# Mutations in a minibinder against a DUF2203 domain-containing protein

The target was a DUF2203 domain-containing protein from Cystobacterineae.

Target sequence: MPLLHRTFERVRPWVDRVQRLAEDLEVPGDRSEAALEPLRDERDALLNRIRGELLQIQEMGLEIKGADGLVDFRARRGERHVYLCWRFGENEVSHWHDLQTGIAGRRPIDNPDDFAPTYLS

Starting minibinder sequence: SYITLSKVLEFQMEINYIQHQLLVALKRGEGKEVFKEIREKFKELKERIKKAPYRNQKIKKEQLEHIDKNIEFINKVIKILEKEEARN

The predicted pose of the binder on its target:
Amino acid sequence: MPLLHRTFERVRPWVDRVQRLAEDLEVPGDRSEAALEPLRDERDALLNRIRGELLQIQEMGLEIKGADGLVDFRARRGERHVYLCWRFGENEVSHWHDLQTGIAGRRPIDNPDDFAPTYLS
Amino acid sequence: SYITLSKVLEFQMEINYIQHQLLVALKRGEGKEVFKEIREKFKELKERIKKAPYRNQKIKKEQLEHIDKNIEFINKVIKILEKEEARN
Repeated sequence: MPLLHRTFERVRPWVDRVQRLAEDLEVPGDRSEAALEPLRDERDALLNRIRGELLQIQEMGLEIKGADGLVDFRARRGERHVYLCWRFGENEVSHWHDLQTGIAGRRPIDNPDDFAPTYLS
Repeated sequence: SYITLSKVLEFQMEINYIQHQLLVALKRGEGKEVFKEIREKFKELKERIKKAPYRNQKIKKEQLEHIDKNIEFINKVIKILEKEEARN
């Protein structure tokens, strides 16, 4: 998973900055529109940069579920369709969940041989 | 030793990316040389997968079949494009 790790390591400071900008824009205090406009411009530019960096991951057929580095792989467990999931900081794909439950239903992989990737023909 | 599930997923990511390039090339109406390049990318990946020590041979077979289906499709596209050139 080196590509995933490098990508989220790169975008992480931009995500952090976007979060701070969103907080400032939510509670502007006495700042004028002229003082707020550059903050909105910076937020929008960073969001575009983040989107551009994540595009290759999406083109690989992966689903980004969190900008902090939560990624889902479509897979099957026997005949059952599931997600295998990876979180930034994890060395290997080590968890799975049902299609409907998301991270709340995240479970450890107990037997990797039960799982296979799926694909669109 | 055997490759991990993570490595199996990485191979599938590579297959999916090359397939994305194929779909884009079809949408843009690219020429036969672009499709030959995409076919070569699939062939190179196929050889890497064939050499990899999978624990589950059914998964290996499925991934190789996925690549082969794409190569077979590309061969048909190239044949059509070559036929169109021969008419001129």

All structures and binding outcomes were estimated by computation, and none was measured.

1. L5K/R55E was far inferior by the score to the starting design, the first template (the best design so far). Binder Leu5 had rested against target Leu84 and Pro112, and binder Arg55 against target Asp113. The variant could not be placed reliably on the target. A charge in a nonpolar patch and an acid beside an aspartate were both plausible causes.

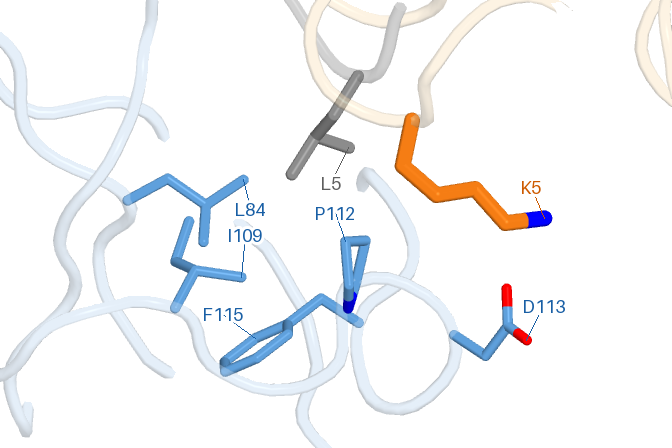
L5K beside target Leu84 and Pro112, with the old side chain in gray, the new one in orange and target residues in blue. Here and below, any dashes link polar atoms that lie close in one sampled model; some don't hold up in repeat predictions, and the text doesn't count them.

2. With L9I/I59M, computed binding went down. Binder Ile9 kept the contacts of leucine with target Phe73, Leu84, Val93 and Pro117 and added Met1. In the binder's third helix, Met59 reached target Pro117 as well as Ala116. The added contacts did not explain the loss, and neither mutation could be blamed alone.

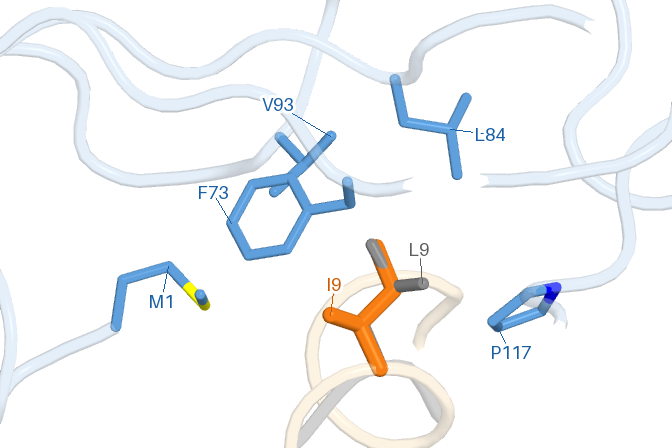
L9I among target Phe73, Leu84, Val93 and Pro117.

3. H66N left predicted affinity about the same, and the template was retained. Asparagine lay against target Tyr119 as histidine had, suggesting that this third-helix position did not need a ring.

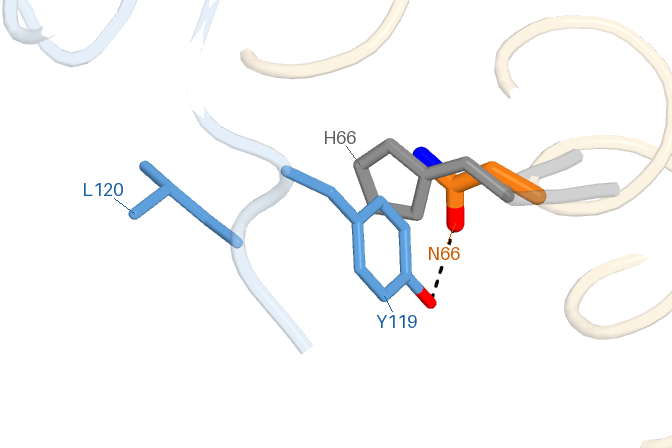
H66N beside target Tyr119 and Leu120.

4. I59V/F73K was predicted to stabilize the complex and became the template. Binder Val59, one carbon smaller than isoleucine, still touched target Ala116. Binder position 73 had no consistent target contact as either phenylalanine or lysine. The contacts offered no clear explanation, and the credit could not be divided between the mutations.

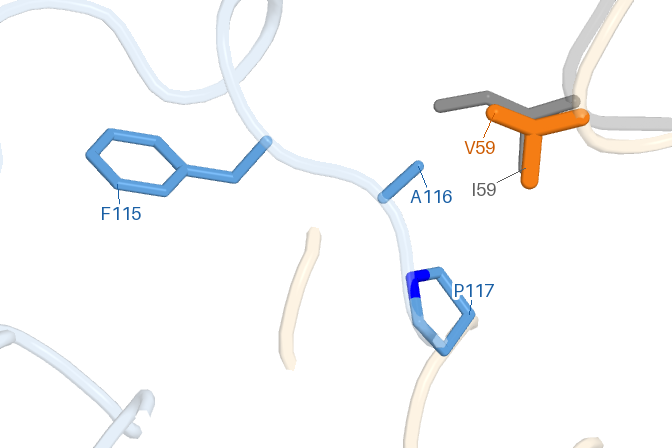
I59V near target Phe115, Ala116 and Pro117.

5. Y17F/R55H made no appreciable difference to computed binding and was not kept. Binder Phe17 lay against target Glu59 and Met60 just as tyrosine had, so the hydroxyl seemed dispensable. In the binder's loop, His55 stayed against target Asp113, with a hydrogen bond replacing the arginine's salt bridge.

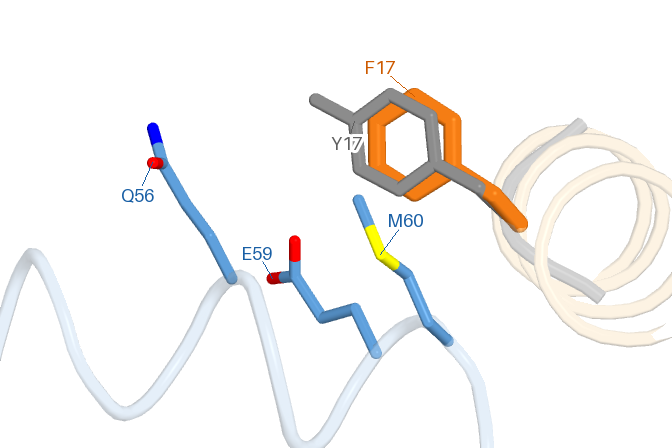
Y17F near target Gln56, Glu59 and Met60.

6. T4N/R55K scored about level with the template, which stood. Binder Thr4 had only grazed target Glu92, whereas Asn4 formed a hydrogen bond to it. Binder Lys55 preserved the positive charge and the salt bridge to target Asp113. The added hydrogen bond brought no evident benefit, perhaps because water competes well for such polar groups.

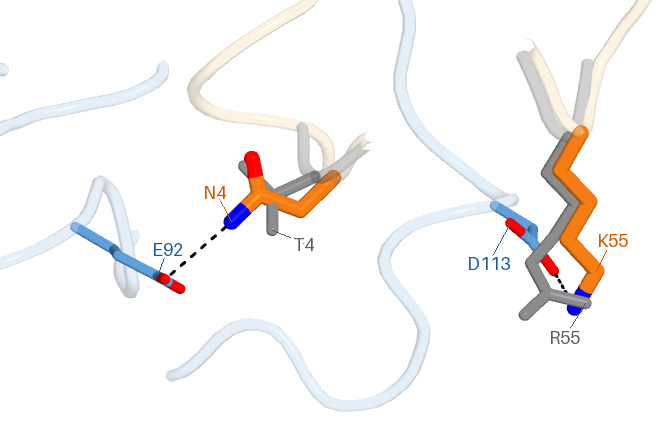
T4N and R55K with target Glu92 and Asp113.

7. Predicted affinity held steady with Q12M, and the template did not change. In the binder's first helix, Gln12 had touched target Pro117, while methionine also reached target Phe73 and Tyr119. Binder Gln63 gained a hydrogen bond to that tyrosine. Why the wider contact gave no advantage was unclear.

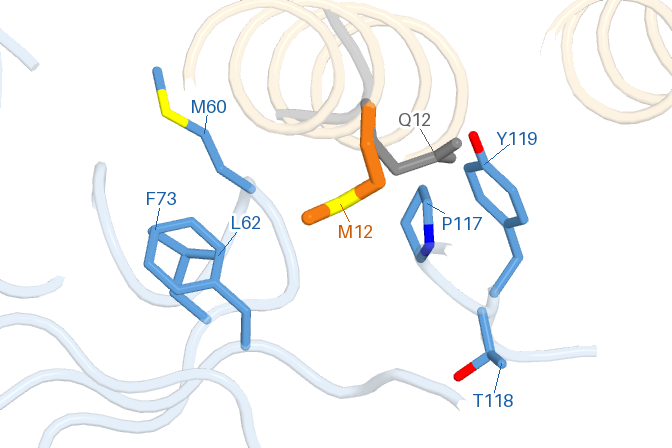
Q12M near target Phe73, Pro117 and Tyr119.

8. E10D/M13H produced a large predicted loss. Binder Asp10, like glutamate, touched target Met1 and hydrogen-bonded to its backbone. Binder Met13 had nestled among target Leu4, Met60, Leu62 and Phe73, but histidine exchanged Leu4 and Phe73 for Leu3. Small gains elsewhere, including a hydrogen bond from binder Thr4 to target Glu92, did not compensate. A polar ring in a hydrophobic cluster was the likelier cause, although it was not tested alone.

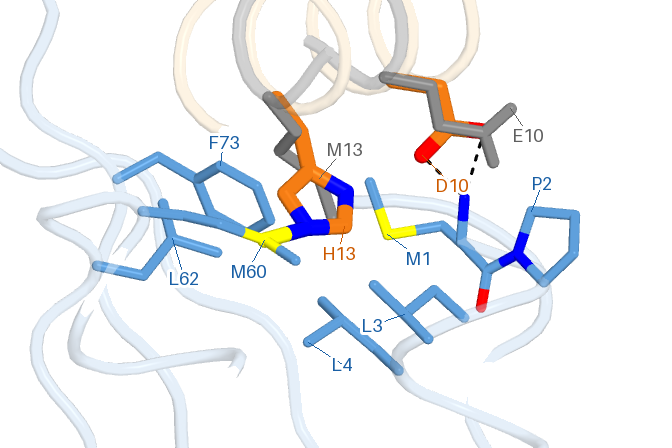
E10D and M13H near target Met1, Leu4, Met60, Leu62 and Phe73.

9. S6Y/Q19L was predicted to destabilize the complex. Binder Ser6 had formed hydrogen bonds to target Glu92 and the backbone of Val93. Tyrosine replaced these with bonds to target His5 and the Met1 backbone, and spread across Met1, Trp86, Asn91, Glu92 and Val93. Binder Leu19 settled against target Leu120, which glutamine had scarcely reached, while binder Tyr17 lost target Glu59. The serine's bonds may have been worth more than the added surface, though the two mutations were not separated.

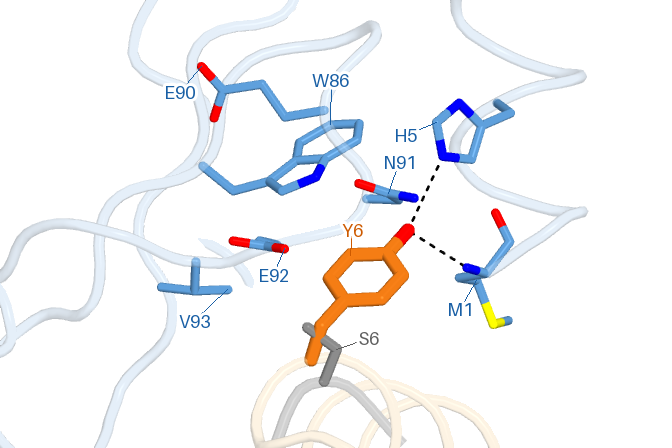
S6Y among target Met1, His5, Trp86, Glu92 and Val93.

10. Computed binding went down sharply with L5Y/M13L. No trustworthy binding arrangement emerged, so the new contacts were unknown. Tyrosine may have been too bulky for the site of binder Leu5 at target Leu84 and Pro112. Branched leucine may also have fitted poorly where the flexible binder Met13 had reached target Leu4, Met60, Leu62 and Phe73.

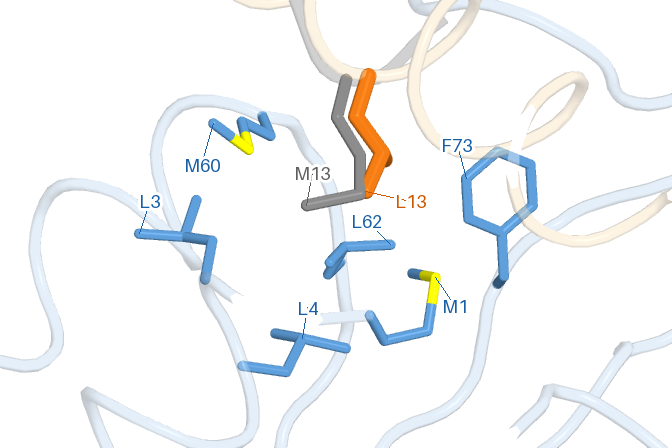
M13L near target Leu4, Met60, Leu62 and Phe73.

11. With N56Q, predicted affinity rose, and the mutation joined I59V/F73K in the template. Binder Asn56, in the loop, had only brushed target Asp113. Glutamine lay against that residue and formed hydrogen bonds to the backbone of both target Asp113 and Phe115. One extra methylene apparently brought the amide within reach of the main chain.

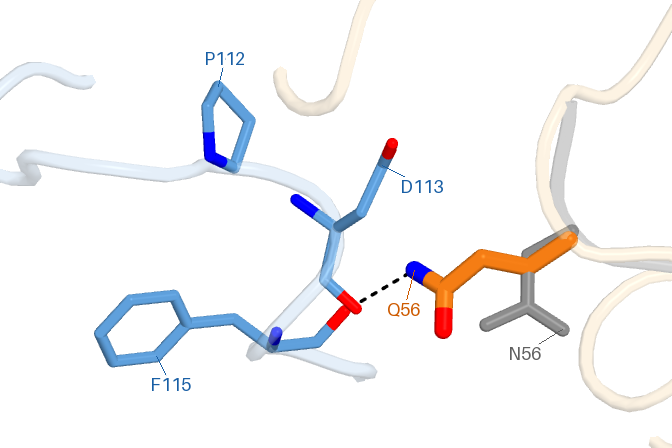
N56Q beside target Pro112, Asp113 and Phe115.

12. L5V/Q12I gave a large predicted loss against the new template. Binder Leu5 had touched target Leu84, Pro112 and Phe115, but the shorter valine reached only Pro112. Binder Ile12 kept target Pro117 and lost Tyr119. The contact of binder Arg55 with target Asp113 and the salt bridge from binder Glu62 to target Arg76 also disappeared. Since position 12 had tolerated methionine, an underfilled site at position 5 was the stronger suspect.

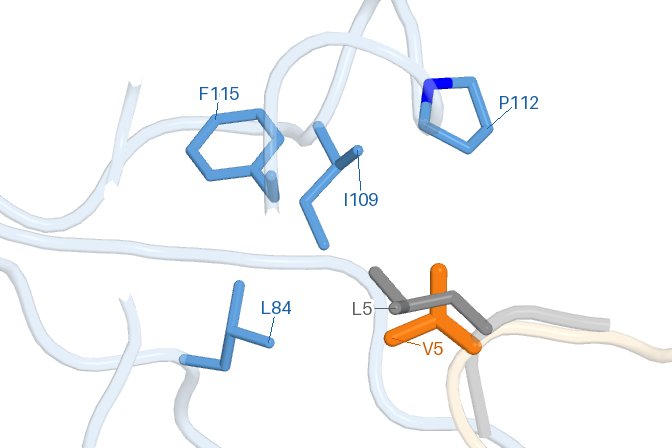
L5V near target Leu84, Pro112 and Phe115.

13. M13Y was inferior by the score. Binder Tyr13 kept target Leu4, Met60 and Leu62 and added Leu3 but, like histidine earlier, lost target Phe73. New contacts elsewhere, such as binder His20 with target Met60, did not make up the difference. This single mutation suggested that a slender, flexible chain suited the cluster better than a rigid ring.

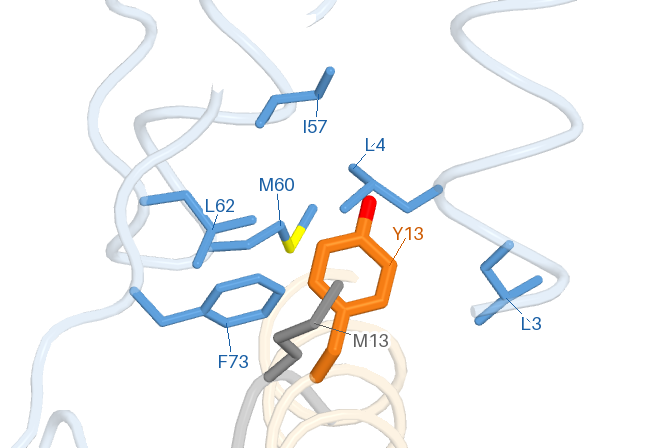
M13Y among target Leu3, Leu4, Met60, Leu62 and Phe73.

14. Predicted affinity fell with Q12M/E62Q. Binder Met12 kept target Tyr119 and traded Pro117 for Phe73, while binder Leu5 shifted from target Phe115 to Pro117. Uncharged binder Gln62 lost the salt bridge to target Arg76 and found no lasting partner. Because Q12M alone had been neutral, albeit on an earlier template, the missing charge was the more probable cause.

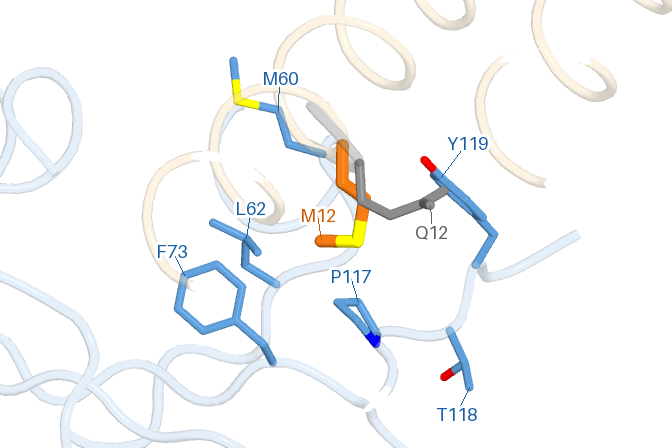
Q12M with target Phe73, Pro117 and Tyr119.

15. Q12V had little effect on computed binding and was not adopted. Binder Val12 touched target Pro117 and Tyr119, as glutamine had. Nearby, binder Val59 took up a contact with target Pro117 and binder Gln63 bonded to Tyr119, while binder Leu5 lost target Phe115 and binder Leu9 lost Pro117. Position 12 thus appeared to need neither length nor an amide.

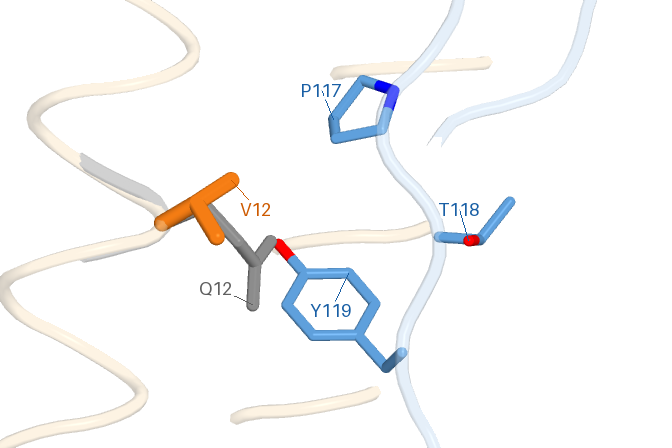
Q12V beside target Pro117, Thr118 and Tyr119.

16. N16G was predicted to destabilize the complex. Binder Asn16 had lain against target Met60 and hydrogen-bonded to its backbone, whereas glycine hardly met it. Binder residues 5 and 12 rearranged their contacts, and binder Glu62 lost its salt bridge to target Arg76. The missing side chain probably accounted for the loss, perhaps together with glycine's tendency to loosen a helix.

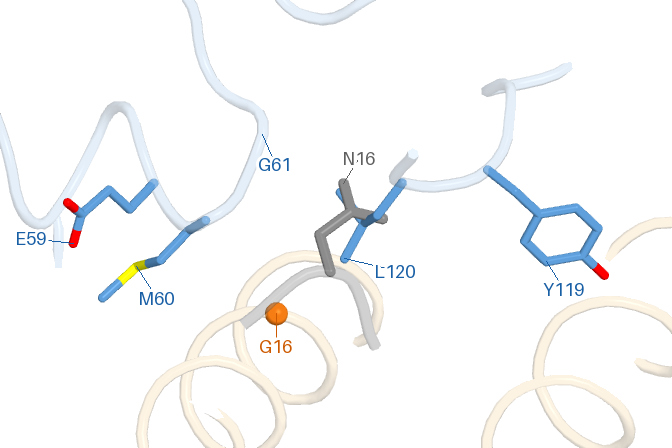
N16G near target Glu59, Met60 and Gly61.

The best design overall was variant 11, carrying N56Q/I59V/F73K, which represented a large predicted gain over the start.

Final minibinder sequence: SYITLSKVLEFQMEINYIQHQLLVALKRGEGKEVFKEIREKFKELKERIKKAPYRQQKVKKEQLEHIDKNIEKINKVIKILEKEEARN

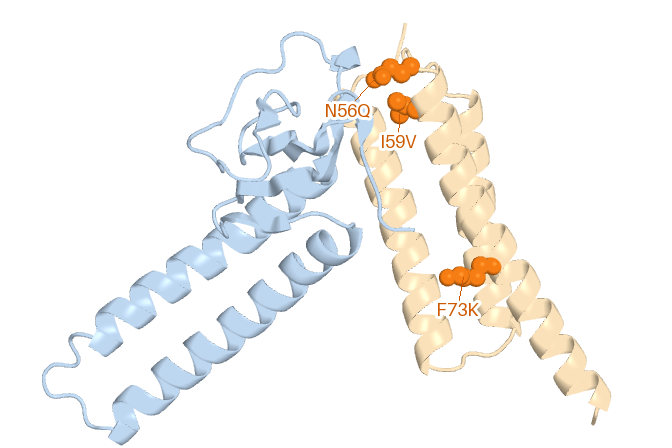
The final complex, with the target in pale blue, the binder in pale orange and the side chains that differ from the start as orange spheres.

The predictions favored a hydrophobic face on the binder's first helix: Leu5 against target Leu84, Pro112 and Phe115, Leu9 against target Phe73, Leu84, Val93 and Pro117, and Met13 among target Leu4, Met60, Leu62 and Phe73. Around it they favored polar side chains able to reach the target's backbone, with binder Ser6 bonding to Val93, Asn16 to Met60 and Gln56 to Asp113 and Phe115. An acid at binder position 62, opposite target Arg76, also appeared useful. Binder Val59 and Lys73 were favored as a pair, although neither held a steady target contact in the final model. Binder positions 4, 12, 17, 55 and 66 tolerated some substitution, with position 55 accepting lysine or histidine beside target Asp113.

The predictions argued most directly against tyrosine at binder position 13 and glycine at 16. Combined mutations also cautioned against charged, bulkier or shorter residues at 5, histidine or leucine at 13, a large ring at 6, an acid at 55 and loss of the charge at 62. Added contact alone was a poor guide to computed binding.